# Recognition of a cro/C1-type helix-turn-helix protein by a minibinder

The target is an HTH cro/C1-type domain-containing protein, and the sequence shown may be one domain of it.

Target sequence: MPDAEKELETVTSEIEAGIKAALVKHNISQAELSYLINENRPQITQAIKGYPGKRFVLIRKKIYQELNMN

The binder is a helical minibinder of 77 residues.

Starting design: NNLFDKLSKKEKLELLLIIIKIFKKIMAEIFDEAGDILEKLGASDDEKNRVGEELYKIQKKIYKILREILKEIKKEQ

The predicted pose of the binder on its target:
Amino acid sequence: MPDAEKELETVTSEIEAGIKAALVKHNISQAELSYLINENRPQITQAIKGYPGKRFVLIRKKIYQELNMN
Amino acid sequence: NNLFDKLSKKEKLELLLIIIKIFKKIMAEIFDEAGDILEKLGASDDEKNRVGEELYKIQKKIYKILREILKEIKKEQ
């Protein structure tokens, strides 16, 4: 029971909530983040929403490094 | 009368977990393949973003179905 529920809940919601909280903590907008990590803004929005696939994994790694979320 | 109805609640939850994990892997592969195809076709950023949004909508619909299945299994005694 907990394993399936946990697996469904950890997909996108935890990614988005974590990154948005870190942006508030550092007082950084998504537009500023785009400049800081050299990624276009729509792809940053999609990465924050937890889009799967290697491109968005790489973008999130850059976000995590910039925001000290490692 | 089908095989699924004969499974225990625990067995149904274990099967659902496997299905969720497989679905996550399939969606990651779909996003990767769609991105590769669009890049080869020279798609604009807007076109790439629109395709991504449509794939994300499909993913959300299937996650909704999986959550409903989980909810129904949890109601069993």

The site has two parts. The target's first helix presents hydrophobic A4 and L8 beside acidic E5 and E7. Farther along the chain, a helix bearing Q43 and Q46 leads into a loop containing Y51 and P52. The binder lays two helices across both parts.

All structures here are modeled, so every effect on binding is a prediction rather than a measurement. Substitutions are in the binder, and each variant is compared with the current lead, initially the starting design.

## 1. Positions 20 and 56

Substituting I to V at position 20 and Y to W at position 56 is predicted to boost binding. The shorter V20 keeps target E7 and L8 but loses A4. Where tyrosine met only target Y51, tryptophan also reaches T12, K49 and G50. Its broader ring plausibly helps, though the two substitutions are not separated here. Both enter the current lead.

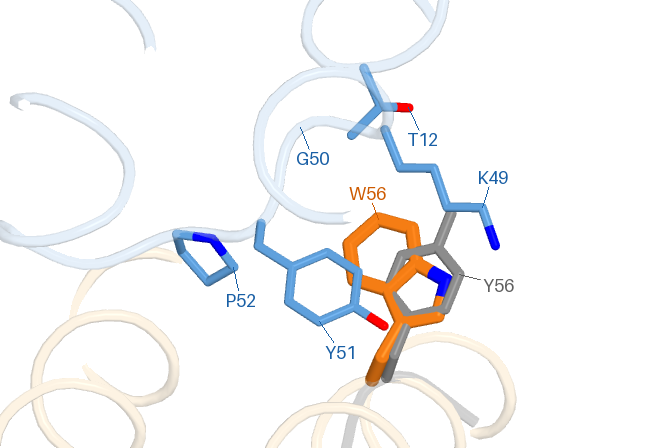
Y to W at position 56 beside target T12, K49, G50, Y51 and P52, with the old side chain gray, the new one orange and target residues blue. Here and below, any dashes link polar atoms that lie close in one sampled model; the text counts only contacts that most of the models share.

## 2. Positions 17 and 70

L to Y at position 17, with L to A at position 70, is predicted to diminish binding. Y17 trades target D3, A4 and E7 for P2, while A70 trades E5 and L8 for A4. Either change could loosen the fit against the target's first helix. Both leucines stay.

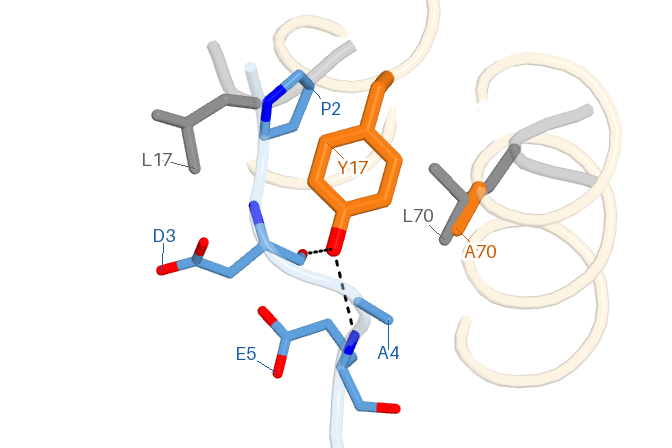
L to Y at position 17 and L to A at position 70 near target P2, D3, A4 and E5, with the old binder laid onto the new pose.

## 3. Positions 52 and 53

This variant combines G to Y at position 52 with E to K at position 53 and is predicted to be helpful. Glycine scarcely reached target Y51, whereas tyrosine rests against both Y51 and F56, apparently filling space beside these aromatic rings. Position 53 remains peripheral, and binder N49 gains a hydrogen bond to target N40. The pair is carried forward.

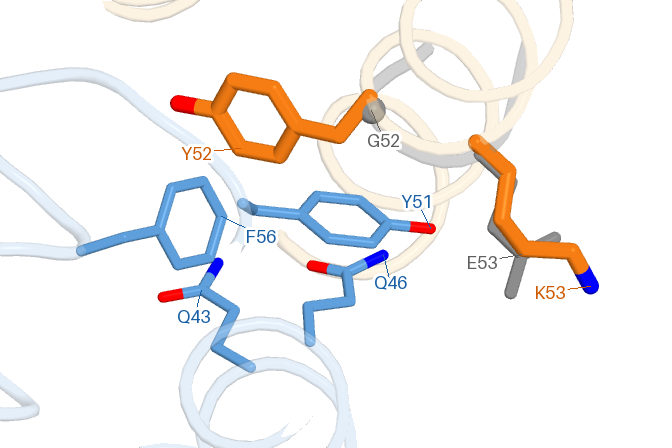
G to Y at position 52 and E to K at position 53, with target Q43, Q46, Y51 and F56.

## 4. Position 13

L to F at position 13 is predicted to leave binding about the same. Leucine grazed target A4, and phenylalanine instead meets P2. Contact so near the chain's end may be worth little. The current lead stands.

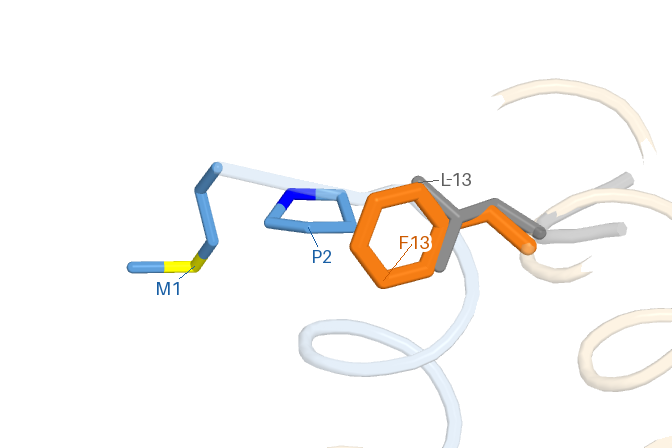
L to F at position 13 beside target M1 and P2.

## 5. Positions 52 and 53

Y to Q at position 52, together with K to A at position 53, is predicted to be harmful. Glutamine still touches target Y51 and F56, but an amide may suit them less than a ring does. A53 stays peripheral, and binder N49 loses its hydrogen bonds to target N40 and Q43. Neither substitution is kept.

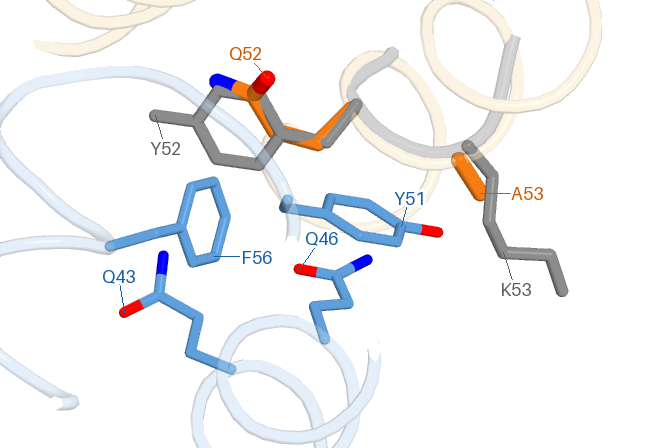
Y to Q at position 52 and K to A at position 53, with target Q43, Q46, Y51 and F56.

## 6. Positions 31 and 74

With F to K at position 31 and K to V at position 74, binding is predicted to diminish sharply. F31 lay against target Y51 and P52, and K74 formed a salt bridge with target E5. The variant cannot be placed reliably on the target, so its contacts are unknown and either loss could be responsible. It is set aside.

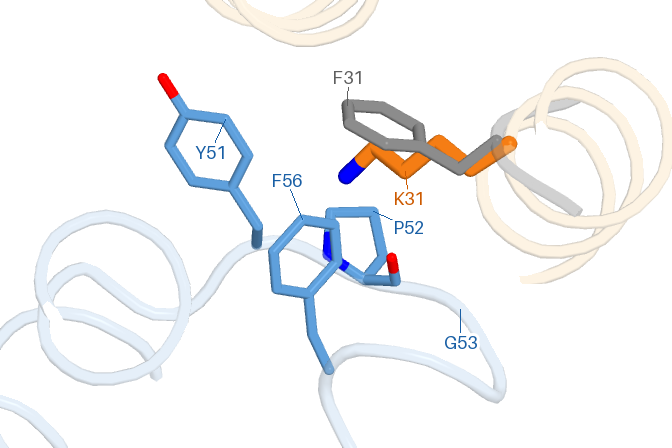
F to K at position 31 near target Y51, P52, G53 and F56, with the variant laid onto the earlier design's pose.

## 7. Position 67

R to K at position 67 is predicted to be harmless. Lysine preserves the contact with target L8 and adds a salt bridge to E9. That this brings no gain may reflect competition from water, common for surface ion pairs. Arginine remains.

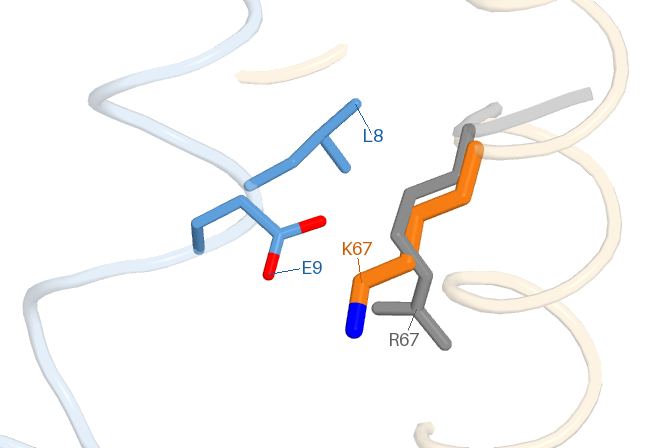
R to K at position 67 beside target L8 and E9.

## 8. Position 49

N to S at position 49 is predicted to boost binding. Serine gives up asparagine's hydrogen bonds to target N40 and Q43, keeps the backbone bond to Q46 and adds another bond to that residue. Binder D45 now makes a backbone hydrogen bond to target Q43, and binder D46 bonds to N40. The smaller side chain seems to let its neighbors engage. S49 joins the current lead.

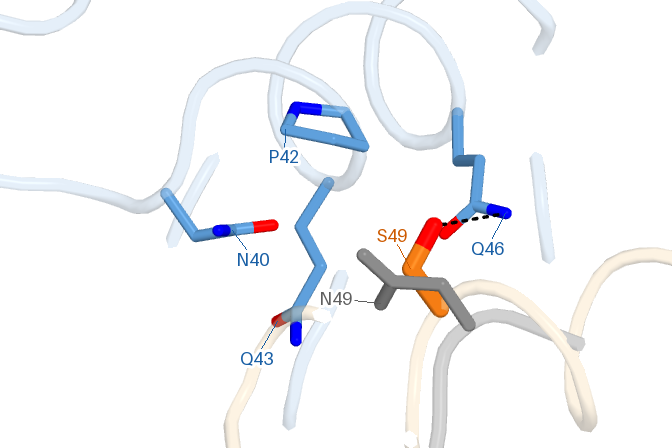
N to S at position 49, with target N40, P42, Q43 and Q46.

## 9. Positions 45 and 46

Changing D to T at position 45 and D to L at position 46 is predicted to be harmful. T45 touches target N40 and Q43 without the former backbone hydrogen bond. L46, whose side chain cannot hydrogen-bond, loses N40 and finds no stable partner. These polar losses probably explain the decline, and both aspartates stay.

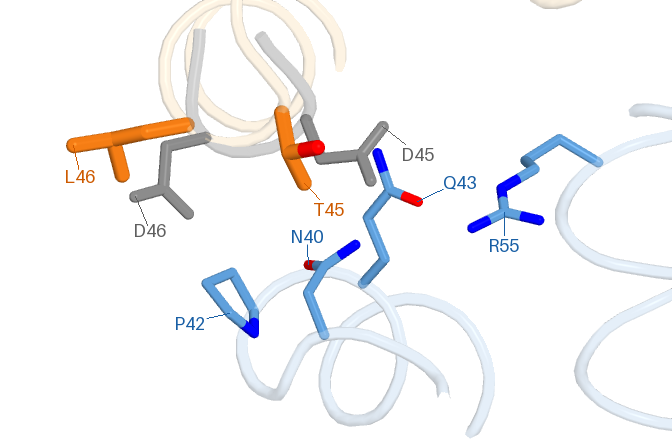
D to T at position 45 and D to L at position 46, with target N40, P42, Q43 and R55.

## 10. Positions 17 and 52

L to K at position 17 plus Y to Q at position 52 is predicted to diminish binding greatly. Despite its positive charge, K17 loses target E7, retaining D3 and A4. Q52 still meets target Y51 and F56, but the hydrogen bonds from binder D45 and D46 disappear. Both parts of the site are disturbed, and the current lead is retained.

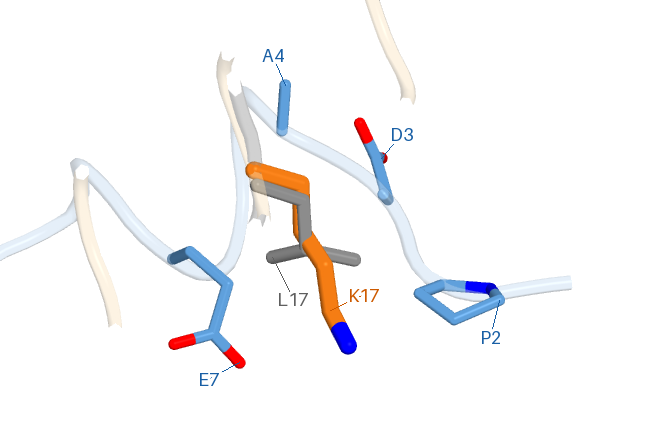
L to K at position 17 near target P2, D3, A4 and E7.

## 11. Positions 16 and 67

Little change in binding is predicted for L to A at position 16 with R to S at position 67. The shortened side chains now only brush target A4 and L8, respectively, and binder L70 shifts from L8 to A4. The original contacts appear dispensable, but the variant offers no advantage and is not adopted.

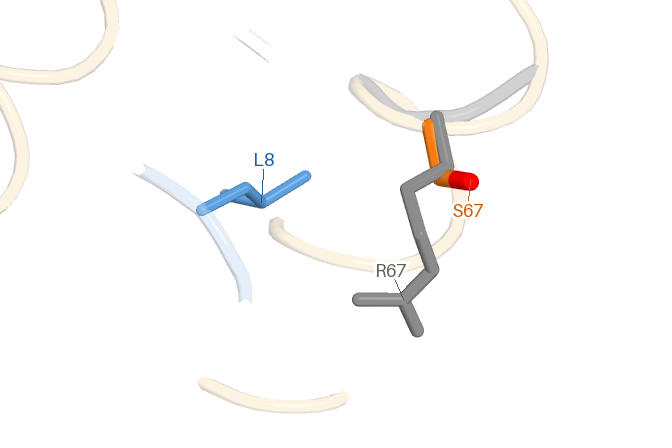
R to S at position 67 beside target L8.

## 12. Position 56

W to H at position 56 is predicted to be harmless. Tryptophan spans target T12, G50, Y51 and P52 in the current lead. Histidine touches only Y51 but also hydrogen-bonds to it, while binder Q59 picks up P52. These gains may offset the smaller ring. W56 stays.

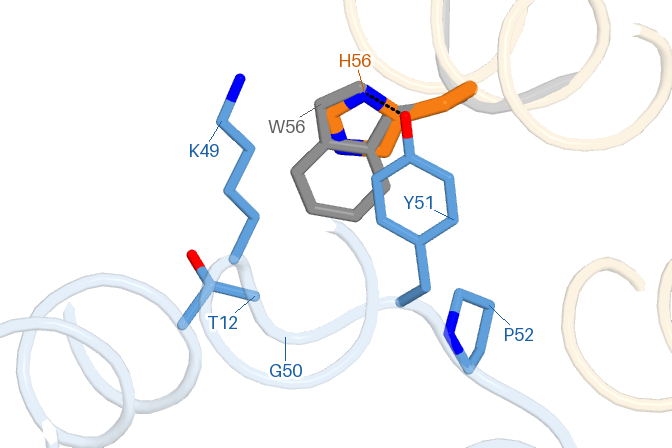
W to H at position 56, with target T12, K49, G50, Y51 and P52.

## 13. Positions 20 and 27

V to I at position 20 and M to L at position 27 are together predicted to be neutral. Isoleucine regains target A4, and L27, like methionine, hardly reaches P52. This suggests that tryptophan, more than valine, drove the gain in variant 1. The current lead is unchanged.

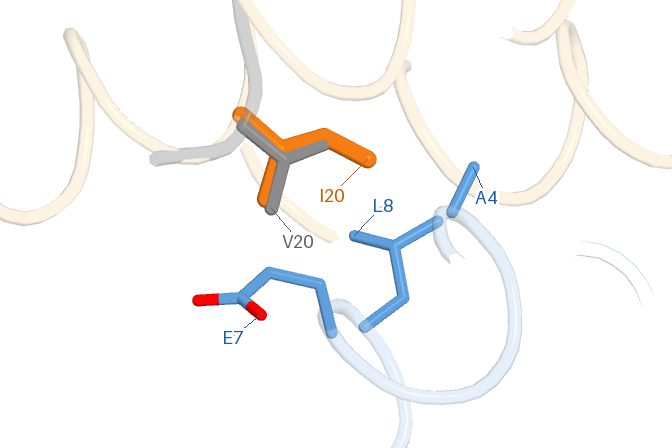
V to I at position 20 beside target A4, E7 and L8.

## 14. Positions 45 and 63

D to E at position 45, paired with Y to L at position 63, is predicted to have little effect on binding. Glutamate keeps aspartate's contacts and adds a hydrogen bond to target Q43 and a salt bridge to R55. L63 largely loses tyrosine's contact with target L8. The changes may cancel, or both may be minor. Neither is carried forward.

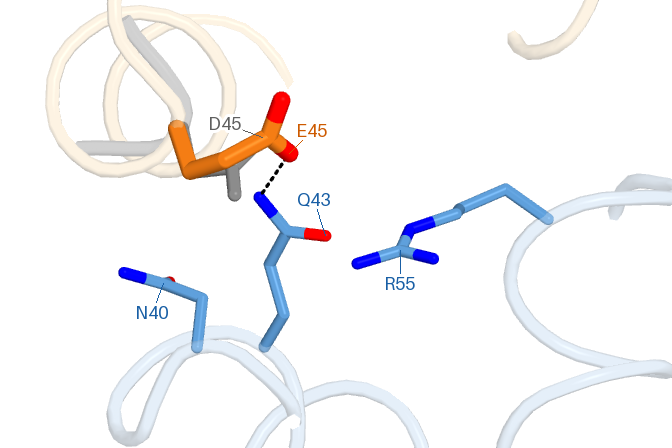
D to E at position 45, with target N40, Q43 and R55.

## 15. Positions 31 and 52

F to Q at position 31 with Y to H at position 52 is predicted to be very harmful. Q31 retains target P52 but loses Y51. H52 still meets target Y51 and F56, yet binder D45 and D46 lose their hydrogen bonds. More polar side chains probably enclose target Y51 less well. The variant is dropped.

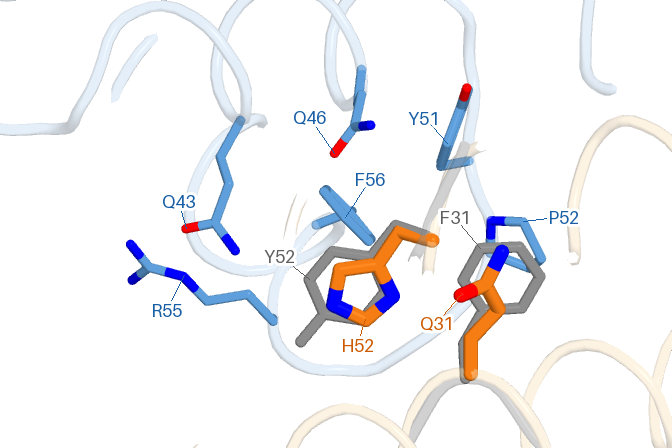
Y to H at position 52 and F to Q at position 31, with target Q43, Q46, Y51, P52, R55 and F56.

## 16. Positions 17 and 49

Substituting L to A at position 17 and S to N at position 49 is predicted to diminish binding. A17 exchanges target E7 for P2. N49 recovers its bonds to target N40 and Q43, while binder D45 and D46 lose theirs. This mirrors variant 8, so asparagine could account for the decline without help from alanine. L17 and S49 remain.

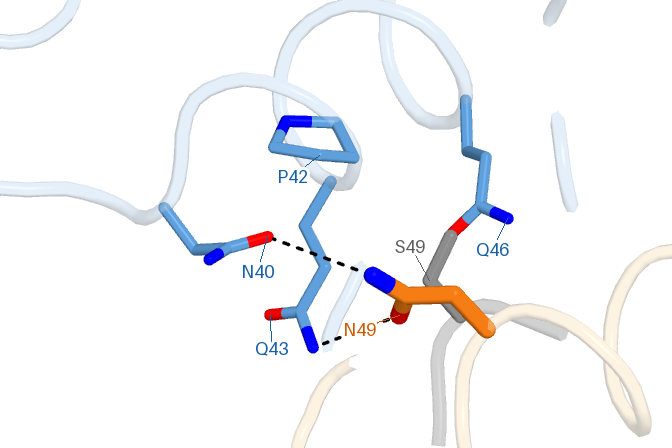
S to N at position 49, with target N40, P42, Q43 and Q46.

## 17. Positions 17 and 45

The combination of L to T at position 17 and D to K at position 45 is predicted to be harmful. T17 gains a hydrogen bond to the backbone of target A4 but loses E7. K45 loses the backbone bond to target Q43, and binder D46 releases N40. A positive charge near target R55 may also be unwelcome. Neither substitution is adopted.

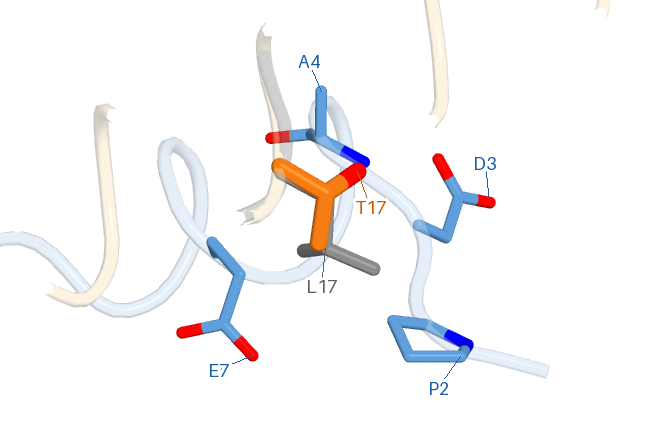
L to T at position 17 near target P2, D3, A4 and E7.

## 18. Position 46

D to N at position 46 is predicted to leave binding essentially unchanged. The amide preserves the hydrogen bond to target N40, suggesting that the negative charge is not needed. Aspartate is retained.

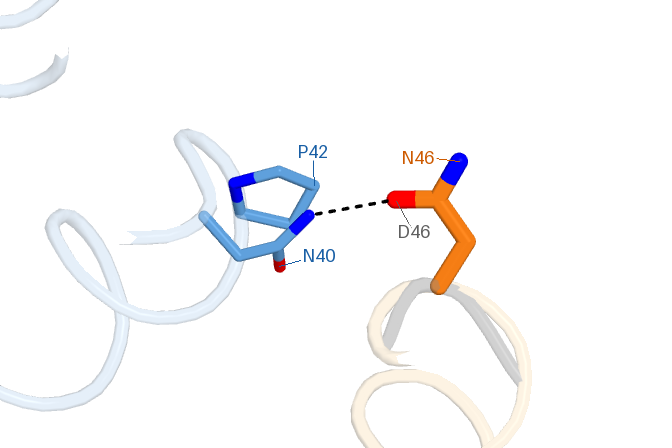
D to N at position 46 beside target N40 and P42.

## 19. Position 56

W to L at position 56 is predicted to diminish binding. Leucine keeps only target Y51, losing T12, G50 and P52 without histidine's compensating hydrogen bond. Binder D45 and D46 also lose their original bonds, although D45 gains one to target N40. Hydrophobicity alone seems insufficient here, and W56 stays.

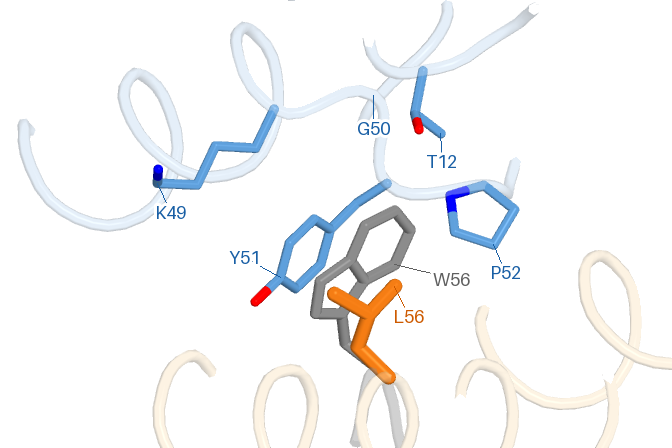
W to L at position 56, with target T12, K49, G50, Y51 and P52.

## The final design and what the target favors

The best design is variant 8, which carries V20, S49, Y52, K53 and W56. It is predicted to bind far better than the starting design, with a confidently modeled interface.

Final design: NNLFDKLSKKEKLELLLIIVKIFKKIMAEIFDEAGDILEKLGASDDEKSRVYKELWKIQKKIYKILREILKEIKKEQ

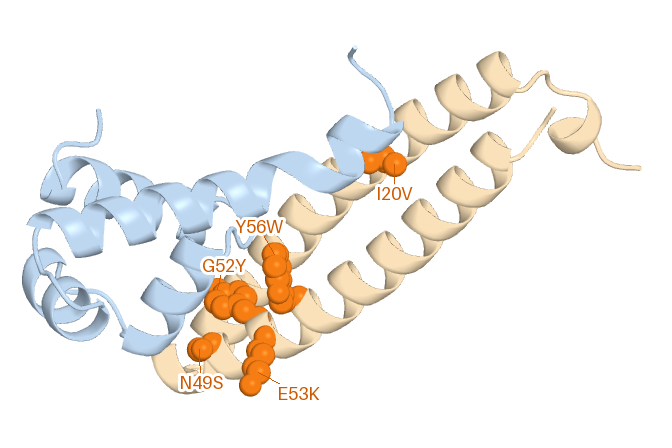
The final complex, with the target pale blue, the binder pale orange and side chains that differ from the start as orange spheres.

The predictions favor aromatic side chains around target Y51: phenylalanine at binder position 31, tyrosine at 52, and tryptophan or histidine at 56. They disfavor leucine at 56. Variants with lysine or glutamine at 31, or glutamine or histidine at 52, also fare poorly, though each includes a second substitution.

Against target N40, Q43 and Q46, the models prefer a polar network: serine over asparagine at binder position 49, aspartate or glutamate at 45, and aspartate or asparagine at 46. Substitutions that break these hydrogen bonds are best avoided.

Along the target's first helix, the predictions support keeping binder L17 and L70, although neither is replaced alone. Position 20 accepts valine or isoleucine, and binder K24 and K74 form salt bridges with target E7 and E5. Binder positions 13, 16 and 67 appear tolerant, and extra contacts at 13 or 67 bring no predicted benefit.